Interviewer: The target is an uncharacterized 21.1 kDa protein from the mobD-ri intergenic region of phage T4, and the binder is a 94-residue minibinder.

Target sequence: MMSEAKRLVLEVSPLFGELAIEKVNNMYRLTQEDDMLYFTPSEIVRLTQIEYAYTDKIVSINDEHKIHFYSSCPGFNIKSESMCLSINNWDNFITNIKYFYDSTKRKHNLKWFKKCNAIITNSCNQNDETILNVSKCYEEGDVVSIRQIDDFRSHIITLKKEEAIALKTYLDSVIPTMISK

Starting binder: GSYELIKETIQSVLNYMVKEQGVDPAIADRQLETLMNLIKDESEETLKAIKEAIKKAAERIISIYEKQKASGNVTVTIYDVEGYLAKVILKKLP

Structure prediction before any mutation:
Amino acid sequence: MMSEAKRLVLEVSPLFGELAIEKVNNMYRLTQEDDMLYFTPSEIVRLTQIEYAYTDKIVSINDEHKIHFYSSCPGFNIKSESMCLSINNWDNFITNIKYFYDSTKRKHNLKWFKKCNAIITNSCNQNDETILNVSKCYEEGDVVSIRQIDDFRSHIITLKKEEAIALKTYLDSVIPTMISK
Amino acid sequence: GSYELIKETIQSVLNYMVKEQGVDPAIADRQLETLMNLIKDESEETLKAIKEAIKKAAERIISIYEKQKASGNVTVTIYDVEGYLAKVILKKLP
């Protein structure tokens, strides 16, 4: 009955504004304030296959869409003609793009998908939430996502199964020694 | 000329952030080099457009940062500033 998401906010910045992705007809539209870049499904797939470069480098997604990487900044730009996106974190960006693409490609309600989320309130930030979920839509296997969301930013850490097992093992060993208030 | 004024404006904003956030000045030096390399071969016509856009961007950056300081919730970093200036420049390139 219900589609998963029509629009996903990827980043929020007081300088860049809100970066979001949404599906418009058969295209994917990334928007940041008045800037809009349109991608075909195949171009989204290409984008997810590009390797991050912490160096001065320009990488083409297609003839029009160029990624600008910098040696002076972990952030990057995606430029197309007079449109330009500023993005702070490659890993978060790509993980969210893959998630969104997978959710729109299937166009069906995966019951377990909605039940795999846990919300952990972050007491260090008044409105922050930490969301844990399992993504079973990735081609290369399942990952656990740990996502911190506030009004301004979204950060994601992704763990392969082996890494998630390591985290579980560590947590199992230390939780019994923790003191709660 | 326009090139030198762009450089001075960018340098001023980056140095402001270095002082405000206690960042290593070498970071700002590399950022300035990166940003100026984006325009090193551009025409005077393009440089004039970039000059005006960078002036406005610098004013916006300082305004937003000062507002955040006043509210006690500073989230803008020197890397955010670099990324924004790069976007401003890139949007003016042919």
């Amino acid at each position: 009955m219900m589609s998963e998401a029509k629009r996903l906010v990827l980043e929020v910045s007081p300088l860049f504004g809100e970066l979001a992705i949404e599906k418009v007809n058969n295209m994917y539209r990334l928007t940041q304030e008045d800037d809009m870049l349109y991608f075909t499904p195949s171009e989204i797939v290409r984008l997810t296959q590009i390797e991050y470069a912490y160096t001065d480098k320009i990488v083409s997604i297609n003839d029009e869409h160029k990624i600008h990487f910098y040696s002076s900044c972990p952030g990057f730009n995606i430029k197309s003609e007079s449109m330009c996106l500023s993005i702070n974190n490659w890993d978060n960006f790509i993980t969210n793009i893959k998630y969104f693409y997978d959710s729109t490609k299937r166009k069906h309600n995966l019951k377990w998908f909605k039940k795999c989320n846990a919300i952990i309130t972050n007491s260090c930030n008044q409105n922050d939430e930490t969301i844990l979920n399992v993504s079973k839509c990735y081609e290369e296997g399942d990952v656990v996502s740990i996502r911190q969301i506030d009004d301004f930013r979204s950060h994601i850490i992704t763990l392969k199964k082996e890494e998630a097992i390591a985290l579980k093992t560590y947590l199992d060993s230390v939780i019994p020694t923790m003191i709660s208030k | 000329g326009s090139y030198e004024l762009i450089k001075e404006t960018i340098q001023s904003v980056l140095n402001y952030m270095v002082k405000e956030q206690g960042v290593d000045p070498a970071i700002a030096d590399r950022q300035l080099e990166t940003l100026m390399n984006l325009i090193k071969d551009e025409s005077e016509e393009t440089l004039k457009a970039i000059k005006e856009a960078i002036k406005k961007a610098a004013e916006r950056i300082i305004s937003i940062y000062e507002k955040q300081k006043a509210s006690g919730n500073v989230t803008v970093t020197i890397y955010d500033v670099e990324g924004y200036l790069a976007k401003v420049i890139l949007k003016k390139l042919p």

Where do they meet?

Designer: Everything said here about binding, poses and outcomes alike, comes from computed structures rather than measurements. The site combines strands and loops. Binder helix 4 runs past target C73, Y70 and C84, with its K87 and K91 forming salt bridges to target D35. Binder I64, V76 and Y84 cover the target's hydrophobic loop of P14, L15 and F16. Each trial is compared with the template, the best design so far.

Interviewer: What does R60D+V81Y+Y84I do?

Designer: Predicted affinity falls sharply. In the template, R60 pairs with target E33 and hydrogen-bonds to the L15 backbone, Y84 lies against target L15 and F16, and V81 grazes L15. Aspartate might repel E33, but the variant has no reliable pose, so the cause stays open.

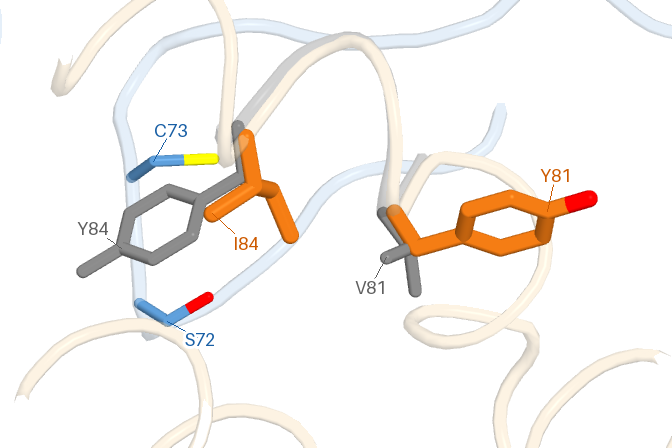
Y84I and V81Y near target S72 and C73, with old side chains gray, new ones orange and target residues blue. These views use one predicted model apiece and draw its polar contacts as dashes; the text counts only contacts that most of the models share.

Interviewer: And E82Q alone?

Designer: It is expected to be a stronger binder and becomes the template. Glutamine keeps glutamate's hydrogen bond to target S72 and its packing against S72 and C73, while binder I61, Y79 and K87 gain contacts. A neutral amide plausibly costs less to shield from water than a carboxylate.

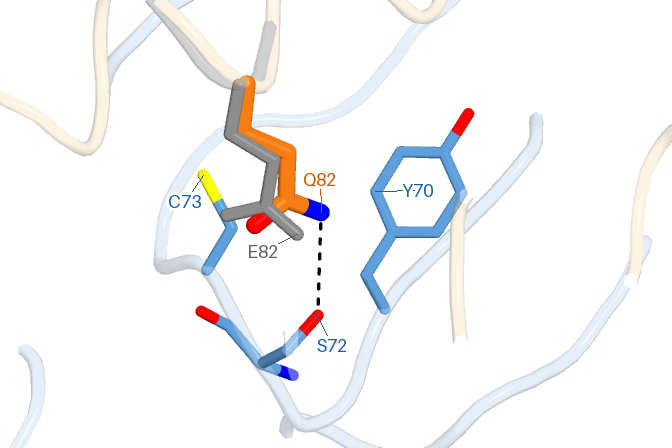
E82Q beside target Y70, S72 and C73.

Interviewer: How about Q82N+Y84W+K91D?

Designer: This is expected to be a much weaker binder, with no dependable pose. The mutations shorten the amide that reaches target S72, enlarge the ring against target L15 and F16, and reverse the charge facing target D35. Any of these could contribute.

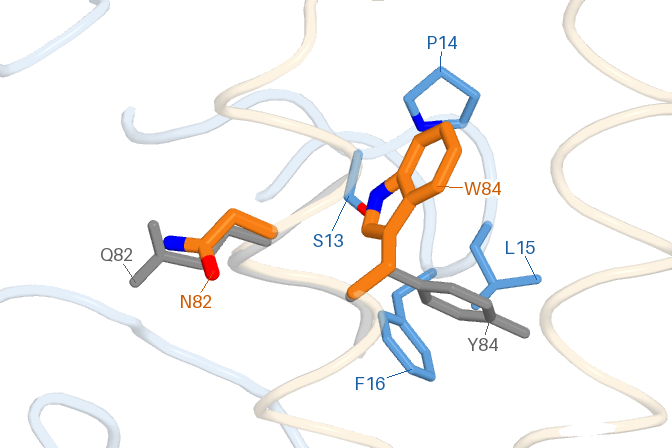
Y84W and Q82N with target P14, L15 and F16.

Interviewer: What happens with V81W?

Designer: Predicted affinity hardly moves, so the template stays. Like valine, tryptophan only brushes target L15, suggesting that extra bulk has little to grip here.

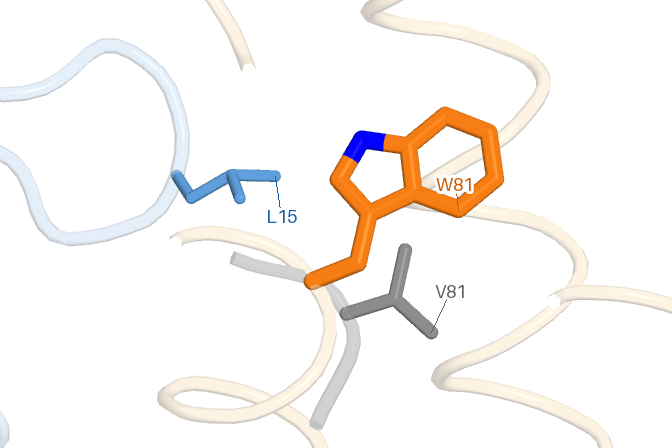
V81W beside target L15.

Interviewer: And K87Y+K91D?

Designer: Predicted affinity falls steeply. Both salt bridges to target D35 disappear. Y87 hydrogen-bonds to D35 and touches target F16 and C84, but loses lysine's bonds to target Q32 and the C84 backbone. D91 puts a negative charge beside D35, so repulsion probably adds to the loss.

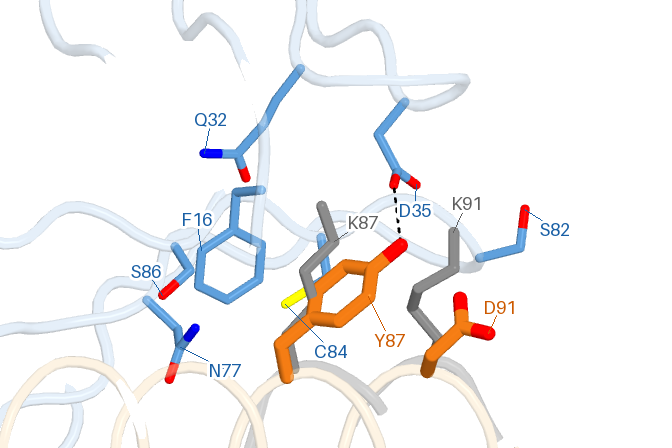
K87Y and K91D among target F16, Q32, D35 and C84.

Interviewer: What comes of I64V+Y79L?

Designer: Expected binding is about the same, and neither is kept. Valine still reaches target L15, and leucine covers target C73 and P74, though it loses tyrosine's contact with target Y138. Smaller hydrophobic side chains seem sufficient at both positions.

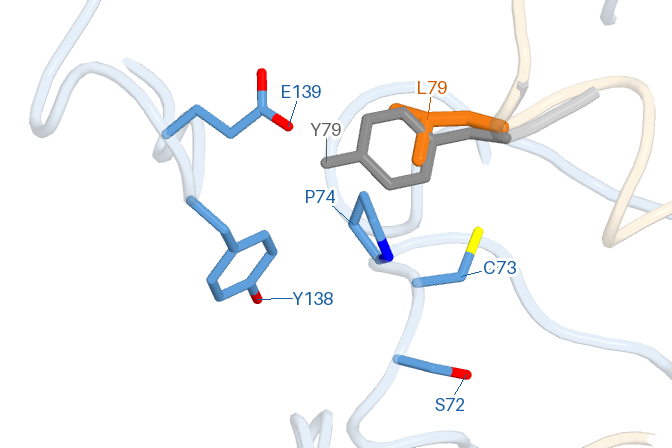
Y79L with target C73, P74 and Y138.

Interviewer: And R30Q+Y79V+K87Q?

Designer: Predicted affinity holds level, leaving the template unchanged. Position 30 still skims target S72, and V79 retains contact with target C73 and P74. Q87 gives up the salt bridge to target D35 but preserves the hydrogen bonds to Q32 and the C84 backbone. That bridge therefore looks dispensable, at least while binder K91 remains.

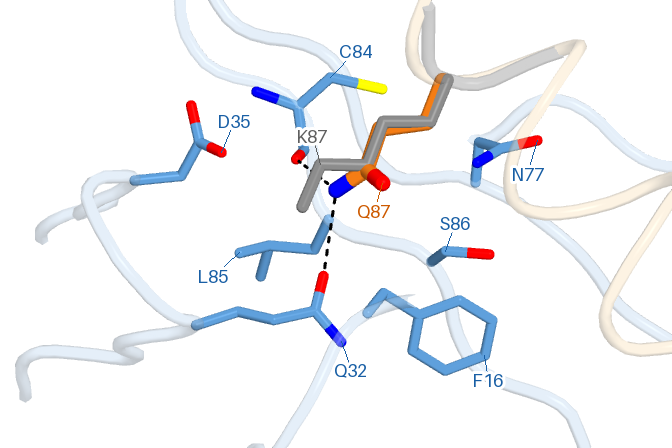
K87Q among target Q32, D35, C84 and S86.

Interviewer: What about T34I+Q82H+G83L?

Designer: A far weaker binder is expected. The pose shifts: T34 in helix 2 loses its hold on target Y70 and S72, and position 82 also leaves the interface. L83 meets target F16 and P74, but lacks glycine's backbone hydrogen bond to target S86. This trial cannot separate the three effects.

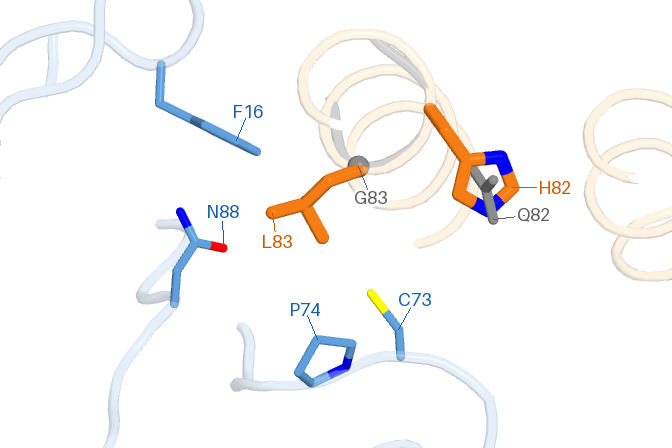
G83L and Q82H with target F16, C73, P74 and N88.

Interviewer: How does T46I+Q68E fare?

Designer: Predicted affinity rises slightly, and both mutations join the template. Both lie in helix 3. Before and after, position 46 makes no lasting target contact and position 68 only grazes target P14. Binder L93 gains a backbone hydrogen bond to target K79, but the mutated residues' own contacts don't explain the gain.

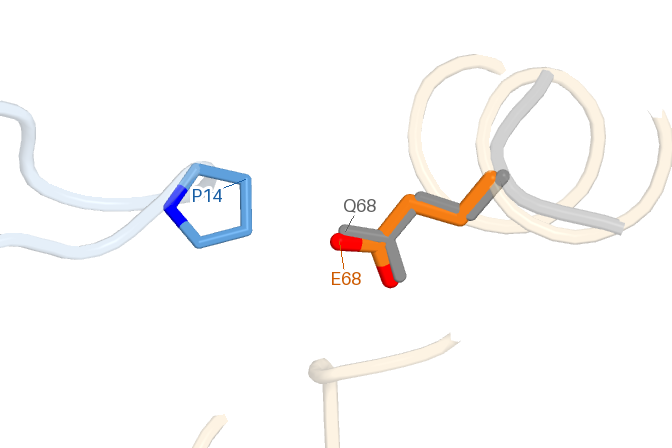
Q68E near target P14.

Interviewer: And Q31N+K48E+Q82H?

Designer: There is no appreciable change in predicted affinity, so the template stands. Position 31 stays at the fringe and position 48 off the interface. H82 rests against target C73 without glutamine's hydrogen bond to S72, which suggests that bond is optional.

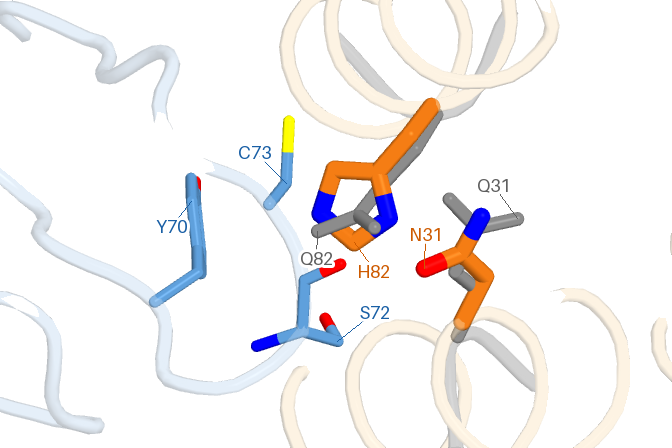
Q82H and Q31N near target Y70, S72 and C73.

Interviewer: What does K7E+Q31M+G83L give?

Designer: It is expected to be a slightly stronger binder, and all three carry forward. E7 is off the interface and M31 barely reaches target S72. Where glycine has no side chain, L83 nestles among target F16, Y70, C73, G75, F76 and N88, keeping the backbone hydrogen bond to S86 and adding one to N77.

Filling that largely hydrophobic pocket is the likeliest explanation, though it isn't isolated. Since G83L and Q82H are each tolerated in other company, the earlier fall may reflect T34I or the combination.

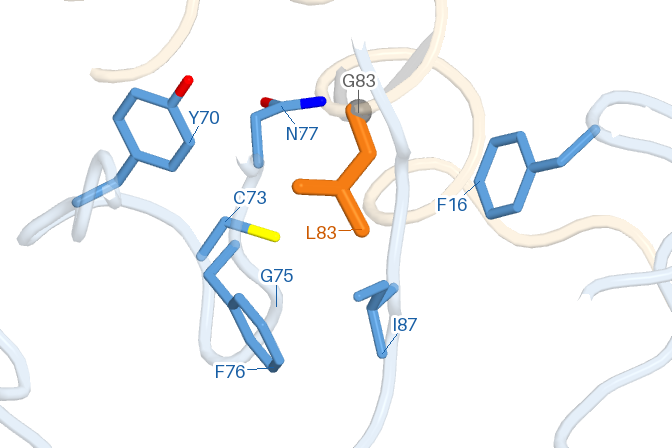
G83L among target F16, Y70, C73, G75 and F76.

Interviewer: And M31T+D80Y+L83H?

Designer: Predicted affinity falls, despite new hydrogen bonds from T31 to target S72, Y80 to target N88, and H83 to target S86 and N88. Histidine loses leucine's contacts with target Y70 and F76. A polar ring may suit that pocket less well, although the other mutations could share the blame.

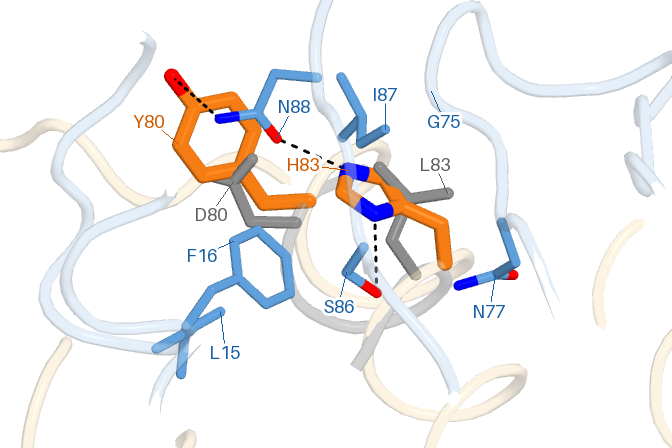
L83H and D80Y with target F16, S86 and N88.

Interviewer: What follows from R30K+M31P+A49E?

Designer: The variant is expected to bind about as well and isn't adopted. K30 adds a salt bridge to target D56, P31 leans on target S72, and E49 stays clear of the interface. Binder T34 loses its hydrogen bond to S72, so gains and losses may cancel.

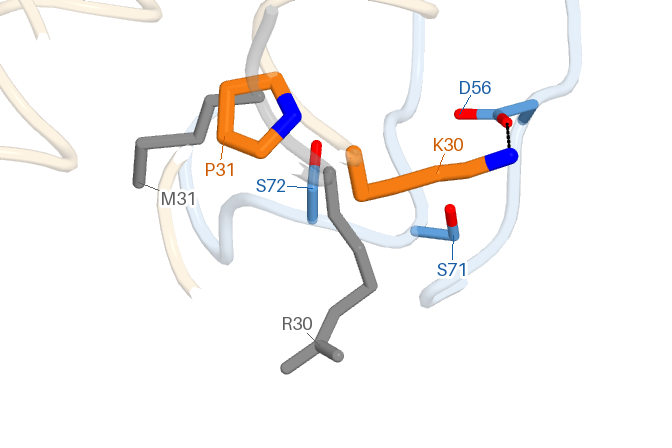
R30K and M31P near target D56, S71 and S72.

Interviewer: And R60L+L93K+P94E?

Designer: Predicted affinity is essentially unchanged, and so the template remains. L60 gives up arginine's links to target E33 and L15, K93 loses the backbone hydrogen bond to target K79, and position 94 stays peripheral. Those links appear nonessential, though a new contact between binder T75 and target R153 may compensate.

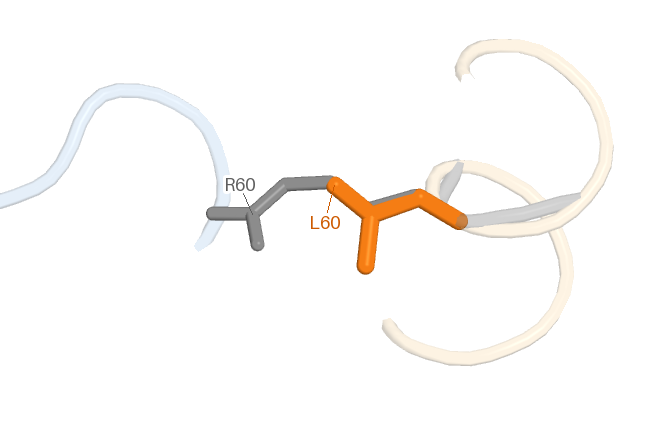
R60L, with no target residue close enough to draw.

Interviewer: What about Y84I+L90S+K91H?

Designer: Expected binding stays level, and none is kept. I84 still covers target L15 and F16, so Y84I alone probably doesn't explain the first trial. S90 keeps target K79 and C84 but loses H68 and N77. H91 replaces the salt bridge to target D35 with a hydrogen bond, apparently an adequate substitute.

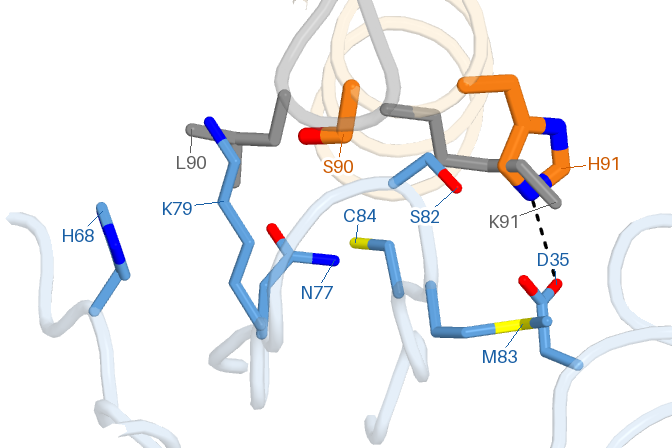
L90S and K91H among target D35, H68, K79 and C84.

Interviewer: Which design comes out best overall?

Designer: The one carrying K7E+Q31M+T46I+Q68E+E82Q+G83L, which is expected to be a much stronger binder than the start.

Final sequence: GSYELIEETIQSVLNYMVKEQGVDPAIADRMLETLMNLIKDESEEILKAIKEAIKKAAERIISIYEKEKASGNVTVTIYDVQLYLAKVILKKLP

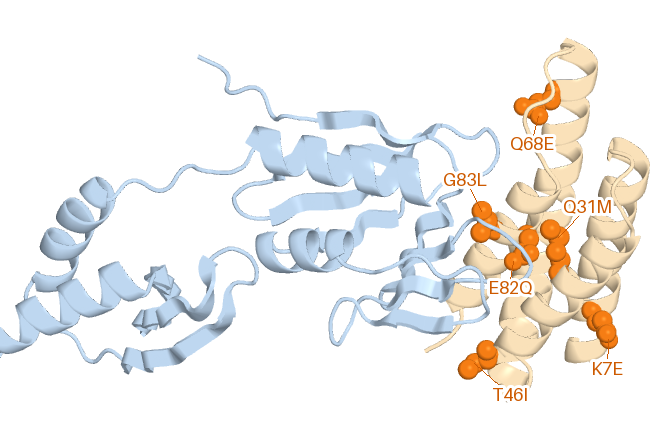
The final complex, with the target pale blue, the binder pale orange and the mutated side chains as orange spheres.

Interviewer: So what does this target want from a binder?

Designer: The predictions favor an interface built on binder helix 4, with leucine at 83 in the pocket lined by target F16, Y70 and F76. They prefer neutral glutamine to glutamate at 82, the only gain traced to a single mutation. Hydrophobic side chains at binder 64, 79 and 84 cover the target's loops, with some freedom of size. Binder 87 and 91 suit lysines facing target D35, though glutamine at 87 or histidine at 91 is tolerated while the other lysine remains.

The things to avoid are inferred from combined mutations: aspartate at 91, losing both lysines, histidine at 83, and replacing T34 while also altering 82 and 83. Extra hydrogen bonds or salt bridges do not by themselves guarantee that predicted affinity rises.